# A minibinder against a pyruvate/ketoisovalerate oxidoreductase domain

The target was a Bacillota protein containing a pyruvate/ketoisovalerate oxidoreductase catalytic domain; the sequence used may be just one domain of it. Its site comprised an exposed strand, neighbouring helices and the loops around them.

Target sequence: MKKIIISGFGGQGVLSLGKFISYSAIHQNLNTSWLPSYGPEMRGGTSNCSVIYSAEEIAAPVIDHPDILIAFNEPSLDKFEGSVVKGGIIIVNSDIVHKHTTRDDVTFIEIPVDSLAAEINKRGANVYMLGALLPVFKDITLESAIGAVEHVFESKPKVIPSNIECLKAGKAYMEKLLK

Starting binder, 63 residues: MKAILRKKENYVGKIAYFLEIYDDDEELFAIGQNKDLKAMRKAVDRVVKEYKKAYPDDFEFIE

Here is the predicted structure of the unmutated complex.
Amino acid sequence: MKKIIISGFGGQGVLSLGKFISYSAIHQNLNTSWLPSYGPEMRGGTSNCSVIYSAEEIAAPVIDHPDILIAFNEPSLDKFEGSVVKGGIIIVNSDIVHKHTTRDDVTFIEIPVDSLAAEINKRGANVYMLGALLPVFKDITLESAIGAVEHVFESKPKVIPSNIECLKAGKAYMEKLLK
Amino acid sequence: MKAILRKKENYVGKIAYFLEIYDDDEELFAIGQNKDLKAMRKAVDRVVKEYKKAYPDDFEFIE
């Protein structure tokens, strides 16, 4: 079971990445839950969502302690870093996040995803990050992620090729970084 | 907001149970898939209860 919190600025950008992960899981016939924050959790200027995927049933789609935190700004890192499981993973957009986690029991990964995606597609940062997550997740295939991108952009087919390029580039970048 | 529980084929042709939540502009706000109905009903009860607390005057569940 993977439990993922995604947090940043602008709910649409955070929602888009969560949507891509959940549709990728569906394309592999995995159980999944994608839930944007609601009620009191929308305070404090951050937008966030919870994503779970698993071969096992999901009866309680609530995340108290994520396996993976994806933070797109410094307030999100501050808000959620303490909740990440011991041995978990924190990934930050280093174009915006210039501080490190206070945790010494997690893997901290920096990726300048806006700068990297802009060389391909200025609006491709979320899909670039999805690609970078594939080597971190290990159980979501590139084929499934392509299916998710094609599904999410089915009404805008002209943007699909450059987004698939972002996806592949993100995967390659993270594979090299993790070596 | 409108939450809809449906039994349908997923994107790989397998039967699954979907909870889809749409905002007032009919845009997809949340989604879940479980292959087991009993687990999905537990998840639905949990999510619907929390969303009704958060949006008490603007939430409808359709089964």

The binder's third strand paired with the target's Thr32 and Trp34. On one side, a binder loop lay near the target's Tyr23, Ile26 and His27; on the other, the binder's helix faced the target's Leu35, Tyr38 and the loop from Glu57 to Val62.

All structures and binding outcomes here were computed, and none was measured in the lab. Each candidate was made by changing the running best and was then compared with it.

## The paired strand and its flanks

For binding to the target, Phe29 to Leu in the third strand, with Glu50 to Lys and Tyr51 to His in the helix, was predicted to be strongly detrimental. Phe29 had rested on the target's Pro36, both helix residues had met its Tyr38, and Tyr51 had hydrogen-bonded to the Pro36 backbone. The candidate could not be placed reliably, so the loss could not be traced to one change.

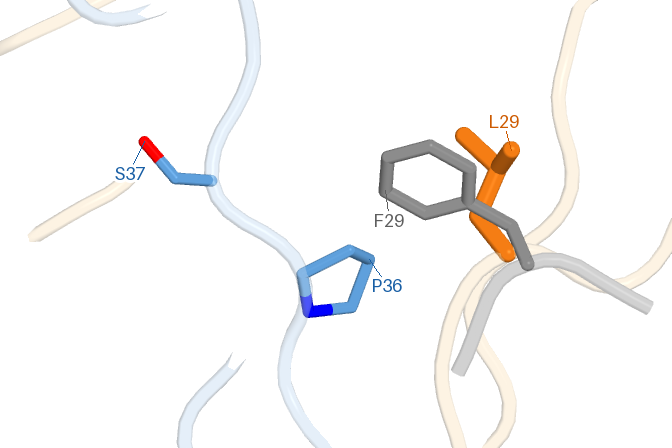
Binder Phe29 to Leu near target Pro36 and Ser37, with the old side chain gray, the new one orange and target residues blue. These views use one predicted model apiece and draw its polar contacts as dashes; only those that persist from model to model count as bonds in the text.

Leu28 to Ile, Ile31 to Ser and Arg46 to Ile gave what was likely a poorer binder than the running best. Binder positions 28 and 31 both lost their side-chain contacts with the target's Tyr23 and Trp34, though Ser31 kept the backbone pairing. In the helix, Ile46 met target Ala60 instead of Val62. Uncovering the aromatic patch was a plausible cost.

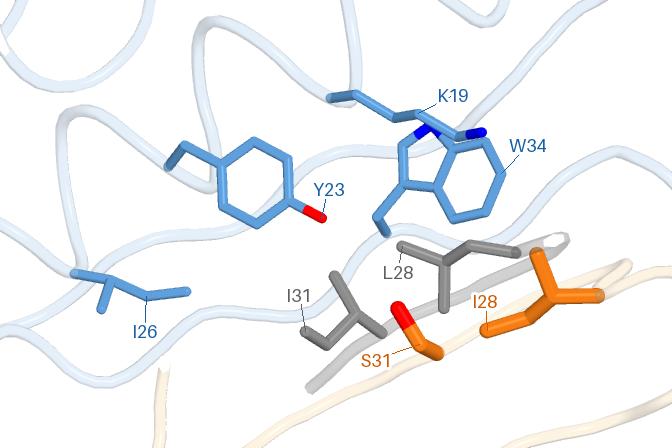
Binder Ile31 to Ser and Leu28 to Ile, with target Tyr23, Ile26 and Trp34.

What Ile31 to Leu did on its own was boost predicted binding, and it was carried forward. Leucine kept the backbone hydrogen bond to target Trp34 and the contact with Tyr23, but gave up side-chain contact with Trp34. The contacts did not explain the gain; branching farther from the backbone may have given a better fit.

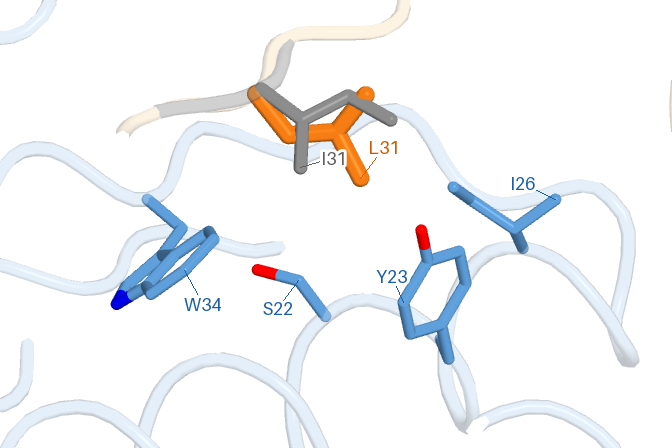
Binder Ile31 to Leu, with target Tyr23, Ile26 and Trp34.

The complex bearing Leu31 to Met was likely no different in strength from the running best. Methionine reached the target's Ile26 and Trp34 as well as Tyr23, while the binder's Asn10 and Tyr11 rearranged their hydrogen bonds. A flexible hydrophobic chain seemed to serve equally well, and Leu31 stayed.

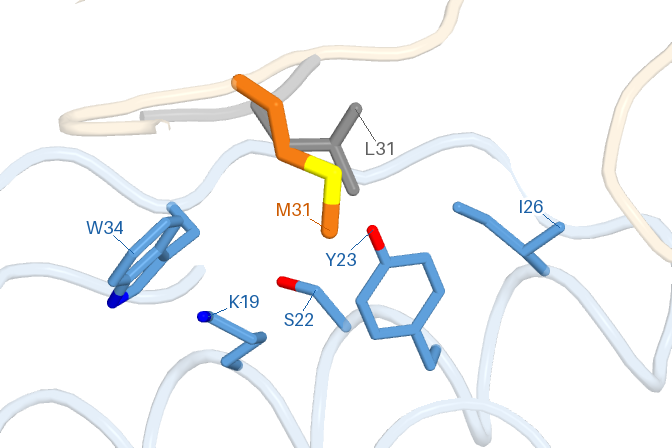
Binder Leu31 to Met, with target Tyr23, Ile26 and Trp34.

## The binder's loops and helix

Val12 to Met, in the binder loop after the first strand, was computed to be detrimental. Valine had lain against the target's His27 and Asn29, whereas methionine left His27 for Gln28. The compact side chain probably suited this edge of the site better.

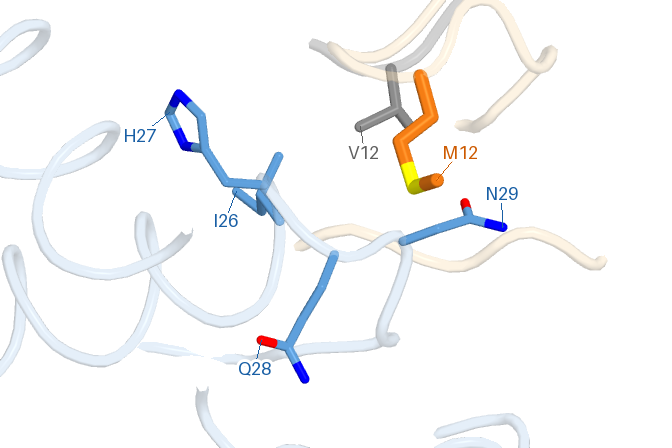
Binder Val12 to Met, with target His27, Gln28 and Asn29.

Lys35 to Gln in a loop, plus Ala43 to Arg and Glu50 to Gln in the helix, likely made a poorer binder. Gln35 added hydrogen bonds to target Asn29 and Glu57, and Arg43 reached the backbone of target Thr32 and Ile58. However, position 43 left the target's Pro61, position 50 left Tyr38, and binder Val47 left Leu35. The new polar bonds apparently did not repay the lost packing.

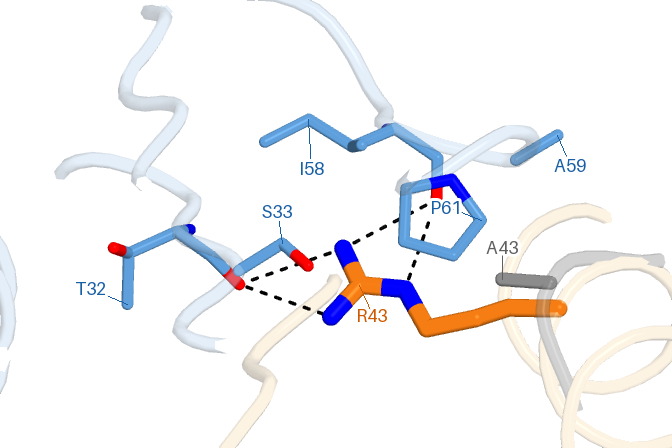
Binder Ala43 to Arg, with target Thr32, Ile58, Ala59 and Pro61.

Leu28 to Met together with Val47 to Pro sharply reduced predicted binding. Met28 kept the target's Trp34 but lost Tyr23, while Pro47 still met target Leu35 and added Pro61. These shifts hardly explained so large a drop. Proline lacks a backbone NH and may have strained the binder's helix.

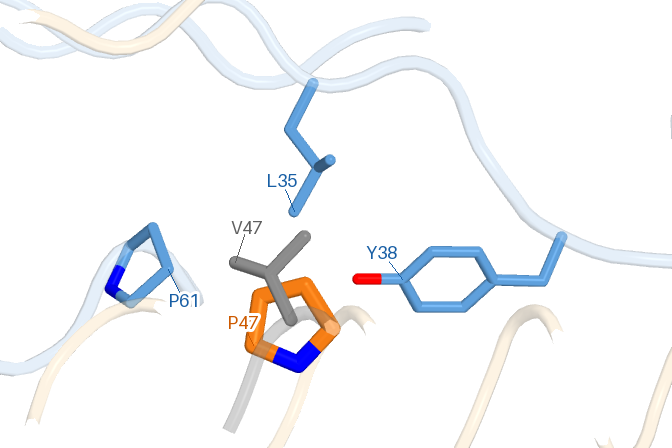
Binder Val47 to Pro, with target Leu35, Tyr38 and Pro61.

With Phe18 to Leu and Tyr51 to Gln, the complex was likely far looser, and no dependable binding arrangement emerged. Phe18, in the second strand, had only grazed target Ile26, whereas Tyr51 had engaged Pro36 and Tyr38. Suspicion fell on losing the ring at 51, although Phe18 might have supported the binder's own fold.

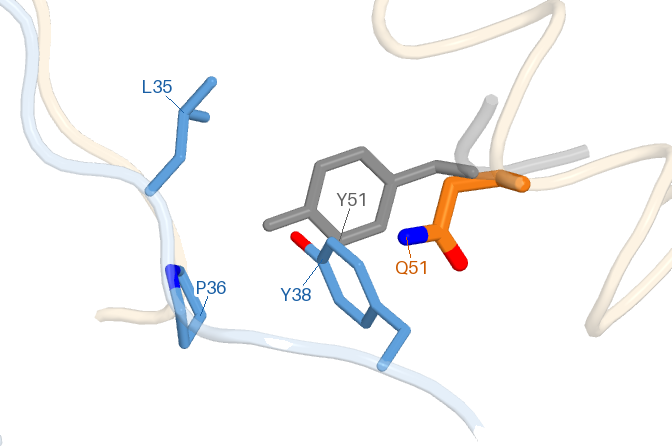
Binder Tyr51 to Gln, with target Leu35, Pro36 and Tyr38.

## Along the third strand

Asn34 to Gln at the end of the third strand, with Glu50 to Ile in the helix, was predicted to be beneficial, and both were carried forward. The longer Gln34 kept the hydrogen bond to the target's Ile58 backbone and also reached its Asn31. Ile50 offered target Tyr38 a hydrophobic neighbour in place of a charged one. Either change could have helped.

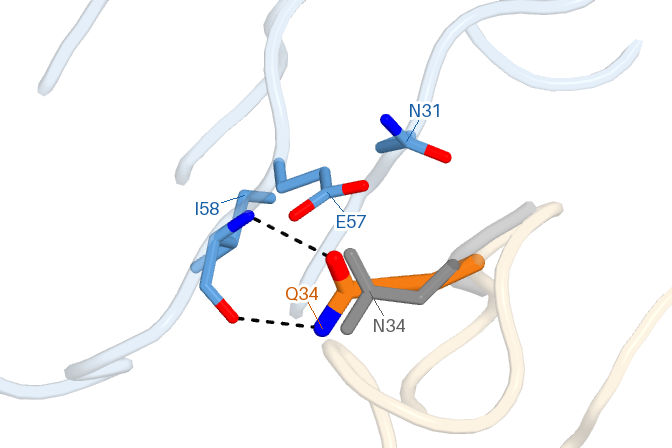
Binder Asn34 to Gln, with target Asn31, Glu57 and Ile58.

Leu31 to Lys, Gln34 to His and Tyr51 to Phe likely yielded a far poorer binder, with no trustworthy position on the target. The candidate put a charge where leucine had met target Tyr23, replaced the amide bonded to Ile58, and removed the hydroxyl near Pro36. Their separate costs were unknown.

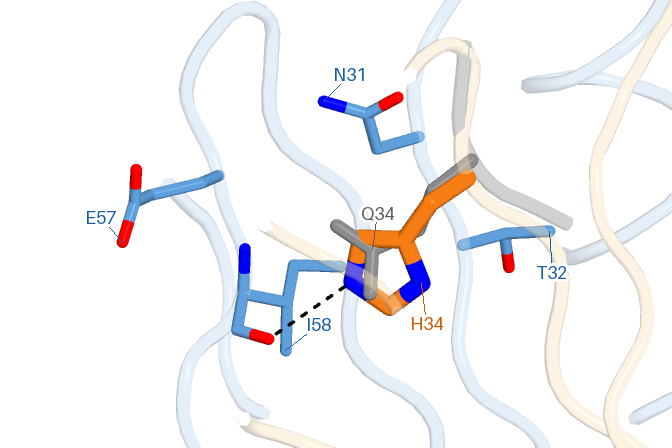
Binder Gln34 to His, with target Asn31, Glu57 and Ile58.

Phe29 to Val, Gln33 to Tyr and Tyr55 to Phe left predicted binding as it was, and were not kept. Val29 only brushed the target's Pro36, while Phe55, in the loop after the helix, still met Tyr38. Tyr33 added contact with target Leu30 and a hydrogen bond to Asn29, but binder Tyr11 lost target Tyr23. Gains and losses may have cancelled.

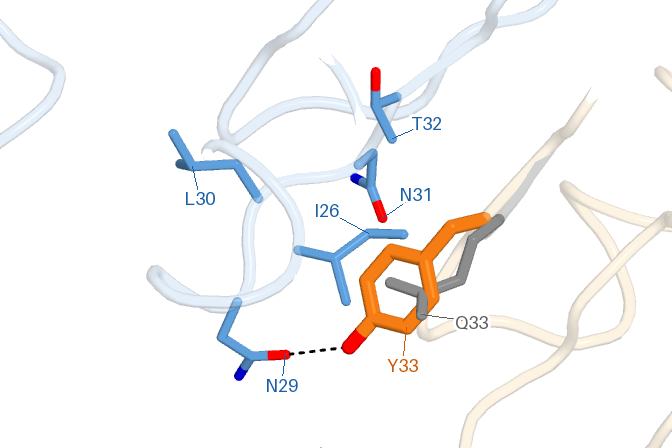
Binder Gln33 to Tyr, with target Ile26, Asn29 and Leu30.

The complex bearing Leu31 to Ile was likely looser than with the running best. Isoleucine kept the strand pairing but leaned on target Trp34 instead of Tyr23. This reversal confirmed the predicted preference for leucine, though losing Tyr23 could not be the whole reason, since the starting isoleucine had touched it.

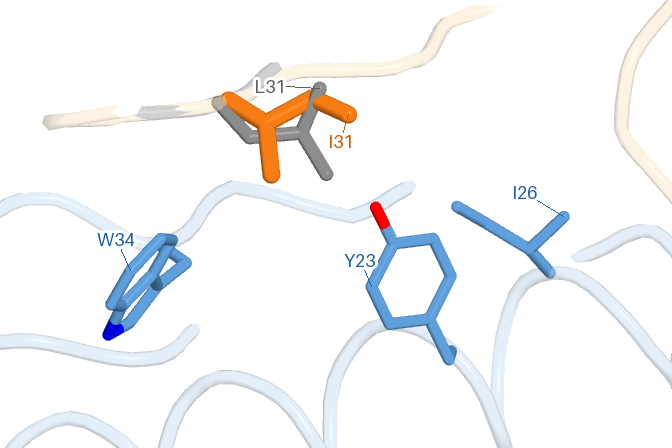
Binder Leu31 to Ile, with target Tyr23, Ile26 and Trp34.

Gly32 to Thr with Gln33 to Tyr was neutral for modelled binding and was not kept. Like the glycine, binder Thr32 made only glancing contact with the target's strand around Ser33. Tyr33 again bonded to target Asn29, and binder Tyr11 again lost target Tyr23.

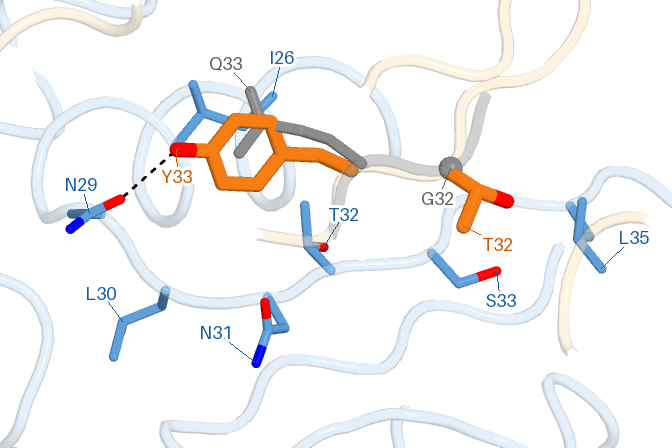
Binder Gln33 to Tyr and Gly32 to Thr, with target Ile26, Asn29, Thr32 and Ser33.

Gln33 to Tyr alone was likely on par with the running best, so glutamine stayed. The ring spread from the target's Ile26 onto Asn29, Leu30 and Thr32, with the backbone pairing intact. This change was itself enough to separate binder Tyr11 from target Tyr23, which may have offset the wider contact.

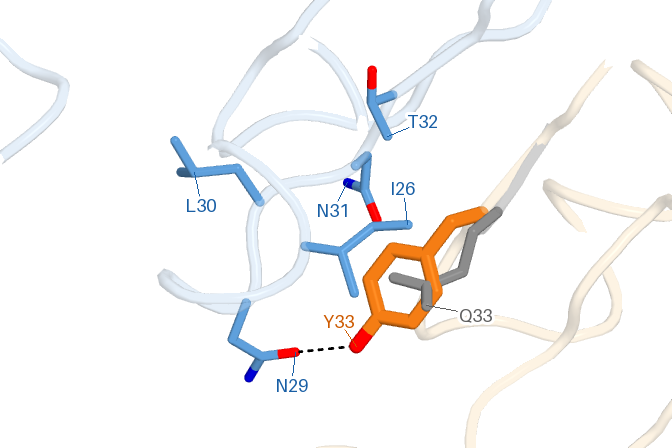
Binder Gln33 to Tyr, with target Ile26, Asn29, Leu30 and Thr32.

## Where the strand and helix meet the target

Gln34 to Asn with Ala43 to Ile greatly reduced predicted binding. Asn34 kept its bond to the target's Ile58 backbone but no longer nestled against that residue. Ile43 touched the whole stretch from target Ile58 to Pro61, where alanine had met only Pro61. Crowding of that loop was possible, but the reversal at 34 could also have contributed.

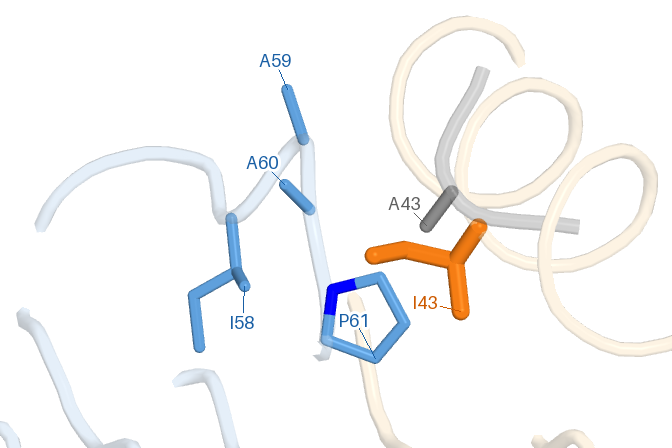
Binder Ala43 to Ile, with target Ile58, Ala59, Ala60 and Pro61.

The complex bearing Phe29 to Val, Gly32 to Thr and Tyr55 to Phe was likely tighter, and all three were carried forward. Binder Thr32 now hydrogen-bonded to target Ser33, Val29 skimmed Pro36, and Phe55 held Tyr38. Binder Ile50 left target Tyr38, and Tyr51 lost its bond to Pro36. Valine and threonine both favor strands and may have steadied the pairing. Each change had appeared in a neutral candidate containing Tyr33, so none could take sole credit.

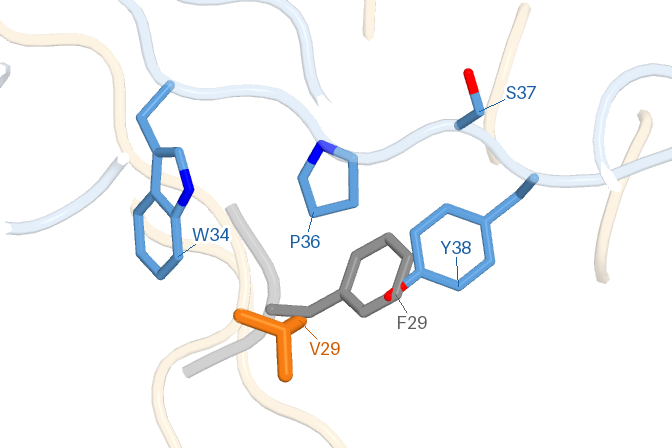
Binder Phe29 to Val, with target Trp34, Pro36 and Tyr38.

Val29 to Ser, Ala43 to Gly and Val47 to Ala were predicted to be strongly detrimental. Ser29 was as marginal a contact as valine had been, but Gly43 lost the target's Pro61, and Ala47 lost Leu35 and scarcely reached Pro61. Shrinking these side chains probably hollowed out the interface, and glycine may also have weakened the helix.

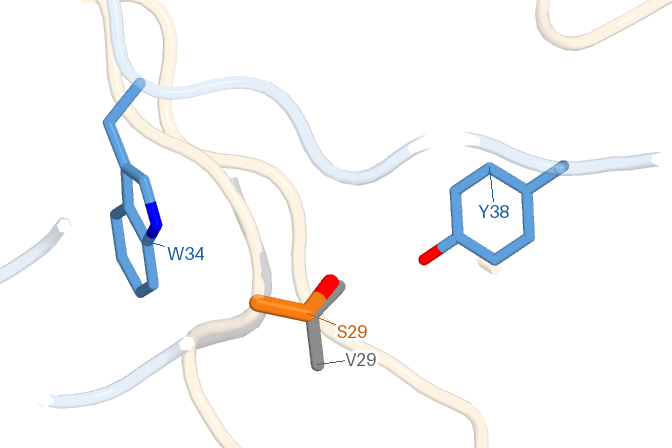
Binder Val29 to Ser, with target Trp34 and Tyr38.

Gln33 to Tyr, Ala43 to Leu and Arg46 to Lys gave a binder likely on par with the running best, and were not kept. Tyr33 made its familiar trade. Leu43 met the target's Ala60 and Pro61, while Lys46 left Val62 and bonded to the Ala59 backbone. Position 43 could therefore accept a larger side chain, at least in this combination.

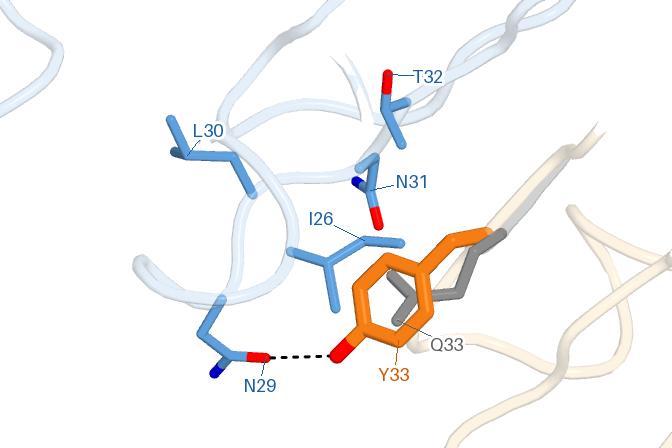
Binder Gln33 to Tyr, with target Ile26, Asn29, Leu30 and Thr32.

## The interface as a whole

The best design carried Phe29 to Val, Ile31 to Leu, Gly32 to Thr, Asn34 to Gln, Glu50 to Ile and Tyr55 to Phe. It was predicted to bind far better than the start, with a confidently modelled interface.

Final binder: MKAILRKKENYVGKIAYFLEIYDDDEELVALTQQKDLKAMRKAVDRVVKIYKKAFPDDFEFIE

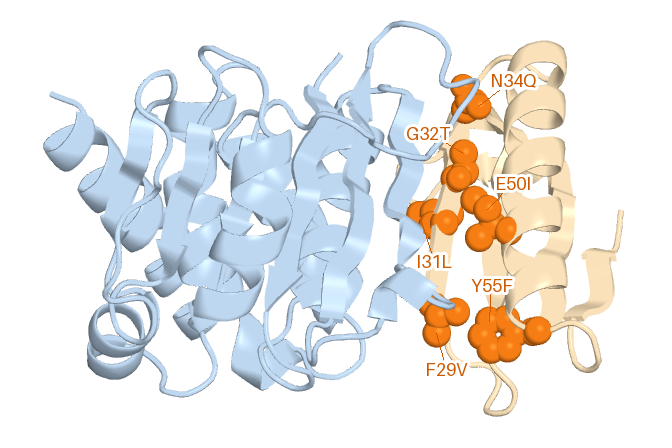
The whole final complex, with the target pale blue, the binder pale orange and side chains that differ from the start as orange spheres.

The predictions favored a strand paired with the target's Thr32 and Trp34, with hydrophobic packing on both sides. The firmest preferences, from single changes, were leucine or methionine over isoleucine at binder position 31, facing target Tyr23, and valine over methionine at 12, beside target His27. Position 33 accepted glutamine or tyrosine.

Evidence from combined changes favored binder Leu28 against target Trp34, a small hydroxyl side chain at 32 beside Ser33, and the longer amide at 34 reaching Asn31 and Ile58. In and after the binder's helix, it favored alanine or leucine at 43 and valine at 47 against the target's Pro61, with Tyr51 and an aromatic residue at 55 against its Tyr38.

The predictions argued against polar or charged residues at binder position 31, proline or glycine at the helix contacts, and replacing Tyr51, though each was tried only alongside other changes. Extra contacts alone were no guide to better predicted binding.